Biochemist: What surface of the target does this minibinder cover?

Structural biologist: The target is a bacterial thioredoxin-dependent peroxiredoxin, and the binder spans two patches on it. One is a loop region containing proline, lysine and threonine. The other is a pair of strands and their connecting turn, which expose phenylalanine, methionine and isoleucine. All structures and outcomes here are computed predictions, with no binding measured.

Biochemist: The target sequence is: MKAPDFTLTDQNGKEHSLSSYAGSWLLLYFYPKDNTPGCTKEACAFRDMWIEYKKRGINVVGISKDSIQSHKKFAEGYKLPFTLLSDPSGETIMAFSAWGDKKFMGKLITGILRKSYLINTNGDIVKEYPHVTPDTHAEEILRDFDAMQ

The starting binder, 76 residues long, is: GPEKLEVEPEELKEALEDVKYAIKHEDDISEEFRELYEELVEYVEEGGGELNFSDPEVREVFLRFRDHYKKWFLGQ

In silico complex, binder last:
């Protein structure tokens, strides 16, 4: 299935689209909010495995509704070597179905979901991760990628 | 549904940890949200790790905290 298109700006003011990654593998992950324990754990896990992602030719890109300025502080504070994209309108989040119903402190609400998508060199989603566990997800993806080879 | 509050203890703990972290490392928390957090932490401590929703004051603080946390954490 073809990944939805997008055009978003990273923490350094650079614009990215799905076509920016054509010819490369892409791990696109959605997360709720910069500088919270779960989201920090997830980002740091990708950082800690960065060499293994580079060896396999997999680009890592995170998306949240946070501002460019928040992303820059987050990336610098934790020395994140990968791209964080700002989607303040939530348009890309919704296009990837990373916006949906969740239980939230005794109530069913609608909000951003912690989901990931592995996208091949042709822009096709080859694996969806609808329920991410922050501290083990980066390793999970590498195992899955290797099993596909 | 109506005013039924079924809150998982781990979910509440995670939300309190998120806000605690933000207060210590980030200044983008409104004074009202911070005050609600502090009040809720006191009620949780008094309740042995859980909230007493039979107390209308506890229930009111929780509902206001939940609204602030939702907007802040989920970008709404």
């Amino acid at each position: 299935m073809k990944a939805p298109d997008f055009t978003l700006t990273d923490q350094n003011g650079k614009e990215h689209s799905l076509s920016s990654y054509a010819g490369s593998w892409l791990l696109l992950y959605f997360y709720p909010k910069d500088n919270t324990p779960g989201c920090t754990k997830e980002a740091c896990a990708f950082r800690d495995m960065w060499i293994e992602y580079k060896k396999r030719g997999i680009n890592v890109v995170g998306i949240s509704k946070d501002s460019i300025q928040s992303h820059k502080k987050f990336a610098e504070g934790y020395k994140l070597p990968f791209t964080l994209l700002s989607d303040p309108s939530g348009e890309t989040i919704m296009a990837f179905s990373a916006w949906g119903d969740k239980k939230f402190m005794g109530k069913l609400i609608t909000g951003i979901l912690r989901k990931s998508y592995l996208i091949n060199t042709n822009g096709d989603i080859v694996k969806e991760y609808p329920h991410v566990t922050p501290d083990t997800h980066a390793e999970e993806i590498l195992r899955d990628f290797d099993a596909m080879q | 549904g109506p005013e039924k509050l079924e809150v998982e203890p781990e979910e509440l703990k995670e939300a309190l940890e998120d806000v605690k972290y933000a207060i210590k490392h980030e200044d983008d928390i409104s004074e009202e949200f911070r005050e609600l957090y502090e009040e809720l932490v006191e009620y949780v401590e008094e309740g042995g790790g859980e909230l007493n929703f039979s107390d209308p004051e506890v229930r009111e603080v929780f509902l206001r905290f939940r609204d602030h946390y939702k907007k802040w954490f989920l970008g709404q």

The first step makes two replacements in the binder, E11K and L74N. What happens?

Structural biologist: Predicted binding is far weaker. Binder E11 and L74 both rest against target F104, with E11 also hydrogen bonding to the M105 backbone and L74 touching I109. Reversing a charge and making a hydrophobic contact polar could each hurt, but the variant has no reliable placement to inspect.

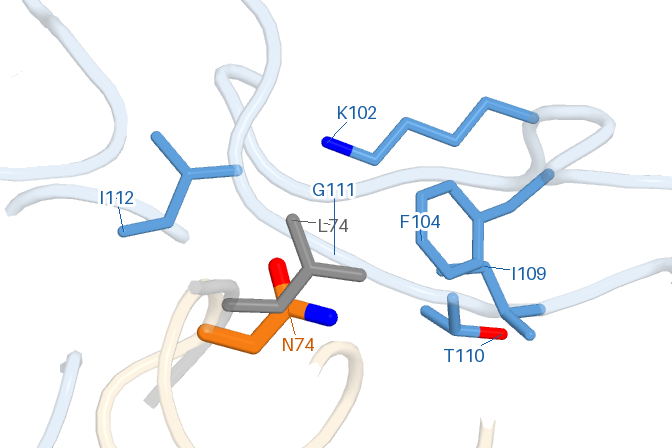
Binder L74N near target F104 and I109, with the old side chain gray, the new one orange and target residues blue. Each close-up shows one of several predicted models, with close polar atoms joined by dashes; the text follows the consensus of the predictions, so the two can differ.

Biochemist: What about E26R with Q76N?

Structural biologist: Predicted affinity decreases. Binder E26 has no stable contact, whereas Q76 lies against target W99 and hydrogen bonds to the T110 backbone. The shorter asparagine may not reach, though the new binding geometry is uncertain.

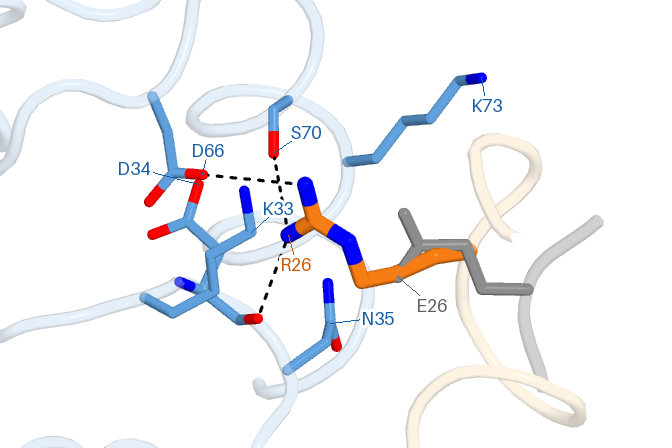
Binder E26R near target K33, D66 and K73.

Biochemist: And V7A together with W72E?

Structural biologist: There is a large drop in predicted affinity. Originally, binder V7 touches target M105, and W72 covers target K33 and T36. Both replacements remove nonpolar surface, a plausible cause, but their effects can't be separated and the new contacts are unresolved.

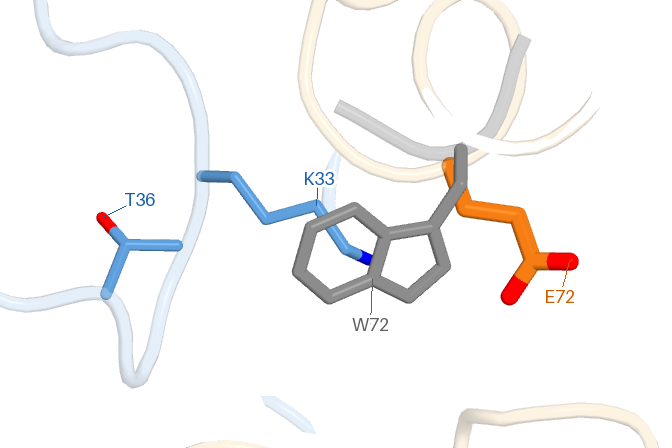
Binder W72E beside target K33 and T36.

Biochemist: How do E17L and L74I fare?

Structural biologist: The pair weakens predicted binding. Binder E17 only grazes target P37, while L74 sits against target F104 and I109. Isoleucine branches closer to the backbone than leucine and may fit less well, although no dependable model of the complex confirms that.

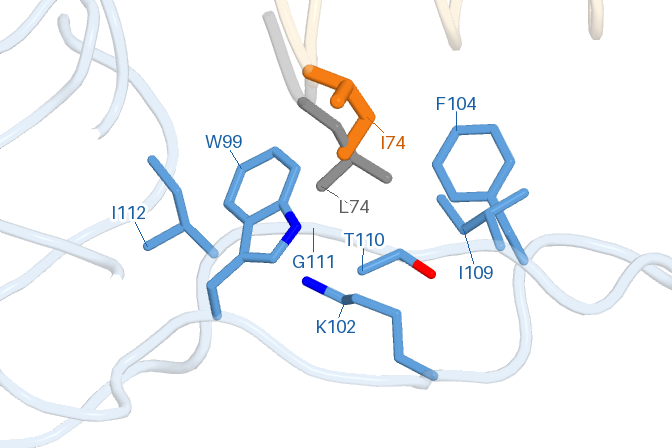
Binder L74I near target K102, F104 and I109.

Biochemist: What do R66K and F73L do?

Structural biologist: Binding is predicted to be weaker. Binder R66 hydrogen bonds to the backbone of target M105, and the F73 ring meets target P32, K33 and T36. Keeping charge and hydrophobicity apparently isn't enough, so shape may matter at one or both sites. The variant can't be placed with confidence.

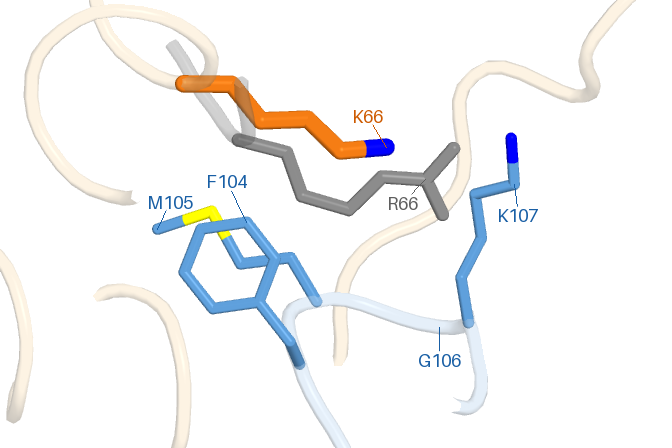
Binder R66K near target F104, M105 and K107.

Biochemist: What about E11M alone?

Structural biologist: It lowers predicted affinity. Methionine could offer packing against target F104 and M105, but it can't reproduce glutamate's hydrogen bond to the M105 backbone. I infer that this bond helps hold the binder on the turn, which also fits the E11K result, though the new arrangement is unclear.

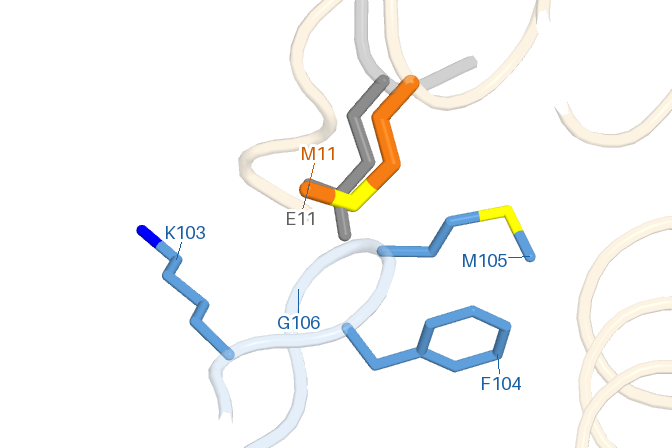
Binder E11M beside target F104 and M105.

Biochemist: And R66Q alone?

Structural biologist: Predicted affinity is essentially unchanged. Glutamine keeps the hydrogen bond to the target's M105 backbone. It gives up arginine's packing on F104, M105 and K107, but also removes a positive charge beside K107, so the effects may cancel. The starting sequence remains the working design.

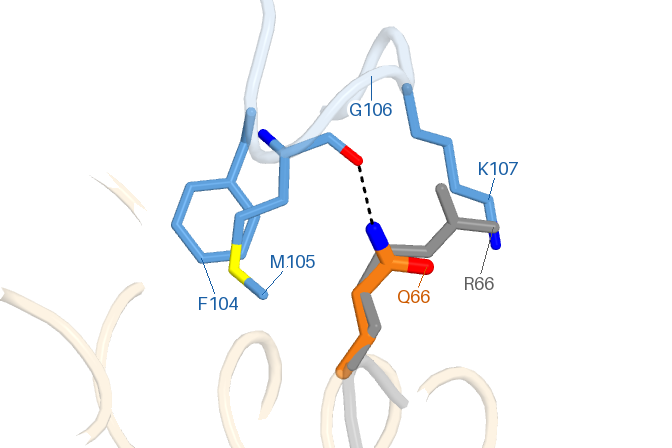
Binder R66Q near target M105 and K107.

Biochemist: What comes of R66W with Q76F?

Structural biologist: Weaker predicted binding. Binder R66 and Q76 hydrogen bond to the target backbone at M105 and T110, respectively. Bulky aromatic rings may sacrifice those bonds, but the modelled complex is too uncertain to tell.

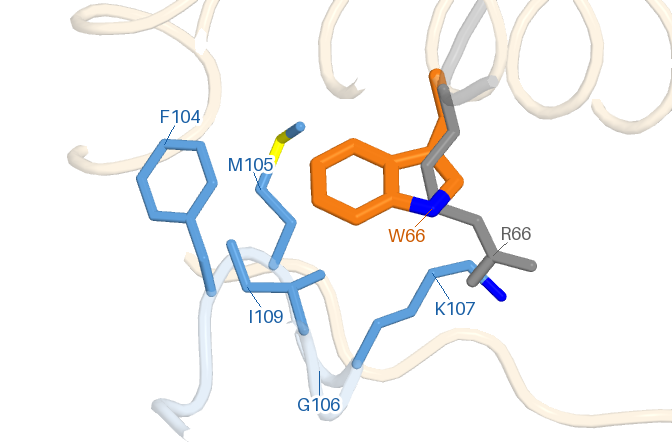
Binder R66W near target F104, M105 and K107.

Biochemist: How about L74Y?

Structural biologist: Predicted affinity increases, and this becomes the working design. Tyrosine retains leucine's contacts with target F104 and I109, adds packing and a hydrogen bond to K102, and pairs its backbone with that of I112. A ring with a polar tip seems to suit this hydrophobic patch edged by lysine, even though binder A15, F65 and Y69 lose packing against target M105.

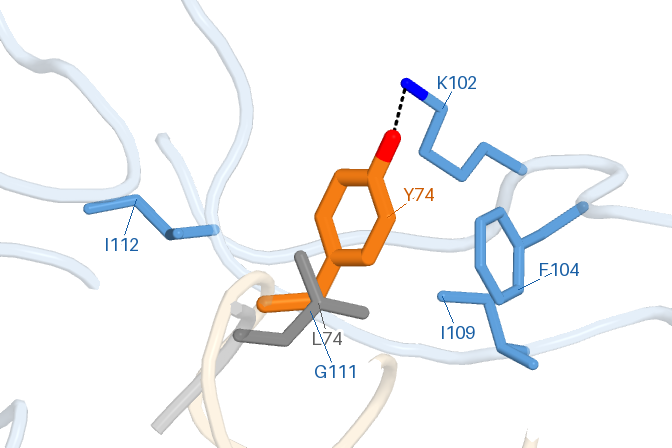
Binder L74Y among target K102, F104, I109 and I112.

Biochemist: On that background, what do D18F and F73M do?

Structural biologist: Predicted affinity falls sharply. Binder D18 lies against target T36 and P37, and F73 against target P32, K33 and T36. Both replacements may therefore disturb the hold on the same patch, but no trustworthy placement emerges to show which matters more.

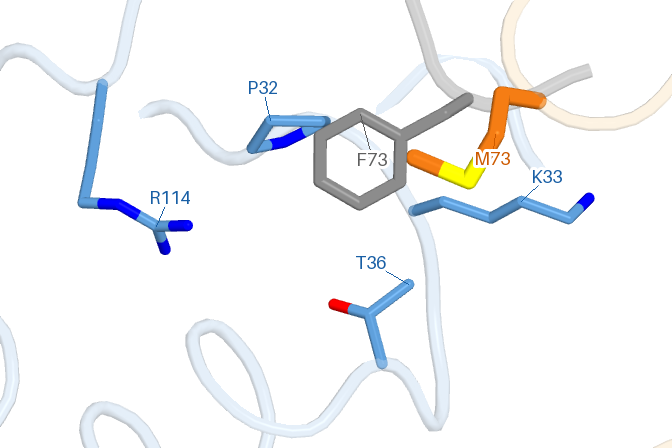
Binder F73M near target P32, K33 and T36.

Biochemist: And A15V with F73Y?

Structural biologist: Predicted binding stays about level. Binder V15 packs against target F104 and M105, where alanine only brushes M105. Y73 keeps the ring contacts and adds a hydrogen bond to target R114. The extra contacts don't explain the flat result, and neither replacement is kept.

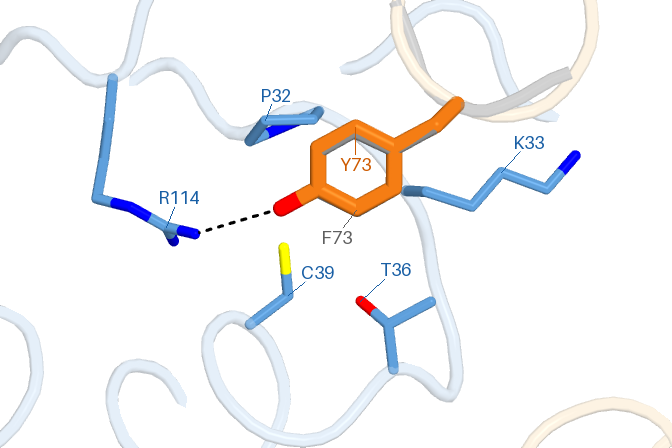
Binder F73Y near target P32, T36 and R114.

Biochemist: What if F73Y is paired with E3Q?

Structural biologist: Again, predicted affinity hardly moves. Binder position 3 has no lasting contact with either side chain, and Y73 makes the same bond to target R114. An added hydrogen bond evidently guarantees no gain, and the working design stands.

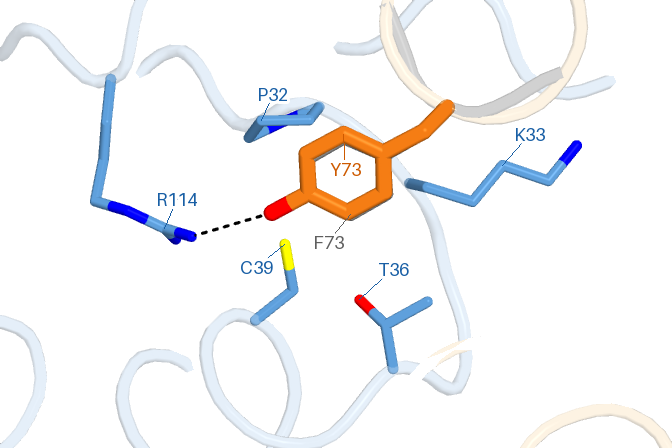
Binder F73Y with target K33, C39 and R114.

Biochemist: What does H25V do?

Structural biologist: It leaves predicted binding much the same. Binder H25 makes a backbone hydrogen bond to target K73, whereas valine touches target N35. Binder D27 also loses its salt bridge to K73. This may be an even trade, and it isn't carried forward.

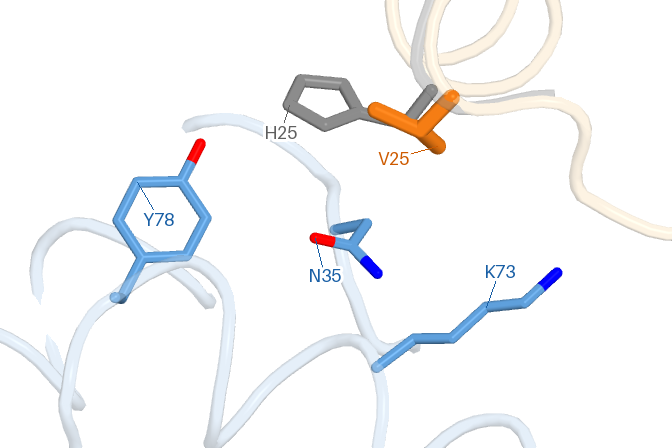
Binder H25V near target N35, K73 and Y78.

Biochemist: How does Y21V with F73Y turn out?

Structural biologist: Predicted binding is stronger, and both join the working design. Binder V21 keeps contact with target P37 but gives up N35 and Y78, including a hydrogen bond to Y78, while binder H25 now meets N35. Y73 again bonds to target R114. Since F73Y brings no gain in its other pairings, the smaller residue at 21 may help, alone or in combination, but no step isolates it.

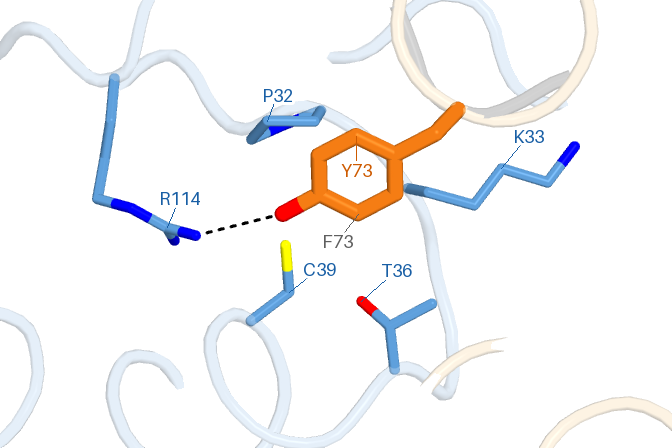
Binder F73Y beside target P32, K33, T36 and R114.

Biochemist: What about V61T and K70V?

Structural biologist: Together they raise predicted affinity, so both are kept. Binder position 61 has no steady contact before or after. K70 touches target I109 but puts a positive charge near K107; valine packs against both F104 and I109. Binder D67 gains a salt bridge to K107, although R66 loses contact with F104. Less repulsion and a better nonpolar fit at 70 are likely reasons, but V61T could contribute.

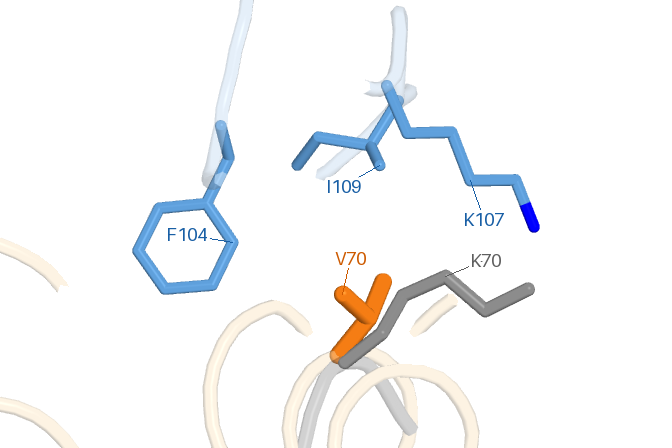
Binder K70V near target F104, K107 and I109.

Biochemist: And E46R?

Structural biologist: There is no appreciable change in predicted affinity. This position in the binder's second helix doesn't engage the target with either charge, which probably explains the tolerance. E46 stays.

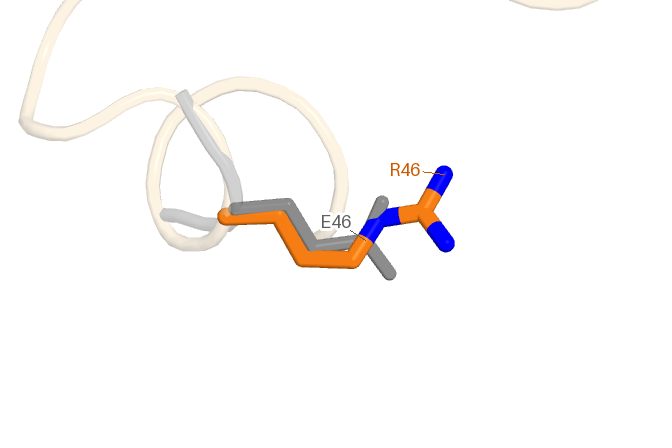
Binder E46R, with no target residue close enough to be drawn.

Biochemist: What follows from R59Y and D67E?

Structural biologist: Predicted binding is about as strong as before, and neither is adopted. Binder position 59 makes no stable contact either way. E67 lacks aspartate's salt bridge to target K107, and bridges to target K103 and K33 also disappear. New packing of binder L5 on target G106 and binder F65 on target M105 may compensate.

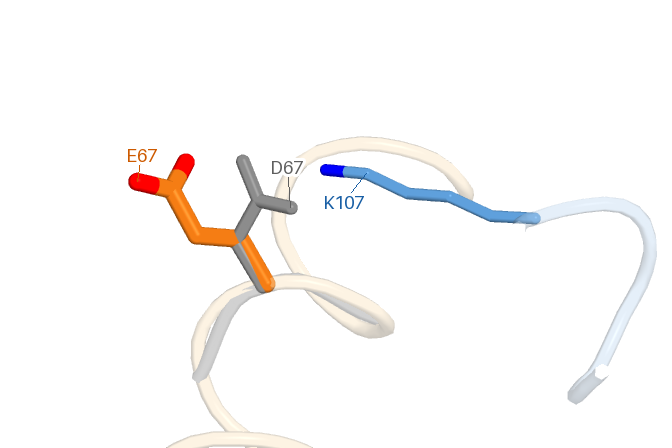
Binder D67E near target K107.

Biochemist: And A15V with D27P?

Structural biologist: Predicted affinity decreases. Binder V15 again packs against target F104 and M105, but proline loses the packing and salt bridge that D27 makes with target K73. Nearby, binder H25 loses its hydrogen bond to K73, and D28 its salt bridge to target K33. Given that A15V is tolerated earlier, disruption of this binder loop is the likelier cause.

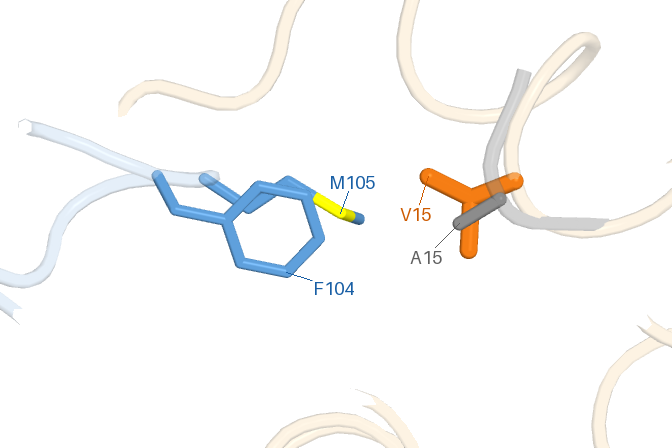
Binder A15V beside target F104 and M105.

Biochemist: Which design is best overall?

Structural biologist: The one carrying Y21V, V61T, K70V, F73Y and L74Y. Its predicted binding is far stronger than that of the starting binder, and its interface is modelled with confidence. Its sequence is: GPEKLEVEPEELKEALEDVKVAIKHEDDISEEFRELYEELVEYVEEGGGELNFSDPEVRETFLRFRDHYVKWYYGQ

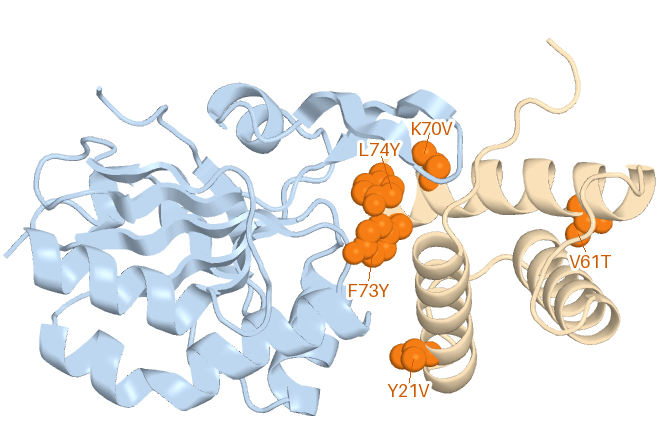
The final complex, with the target pale blue, the binder pale orange and side chains that differ from the start as orange spheres.

Biochemist: So what does this target want from a binder?

Structural biologist: The predictions favor nonpolar cover over target F104, M105 and I109, supplied by binder V7, L12, F62, Y69, V70 and Y74. Tyrosine at 74 is the best-supported choice, adding a hydrogen bond to target K102. The target's M105 backbone appears to want polar partners: glutamate at binder position 11, and arginine or glutamine at 66.

On the other patch, they favor aromatic residues at binder positions 72 and 73 against target K33 and T36, with D18 beside T36 and, alongside Y73, valine at 21 against target P37. Binder D27 supplies an acidic partner for target K73.

They argue against methionine at 11 and, less directly because the replacements come in pairs, against lysine at 70, proline at 27, asparagine or isoleucine at 74, and losing the rings at 72 and 73. Changes away from the interface, such as at 46, appear to offer little.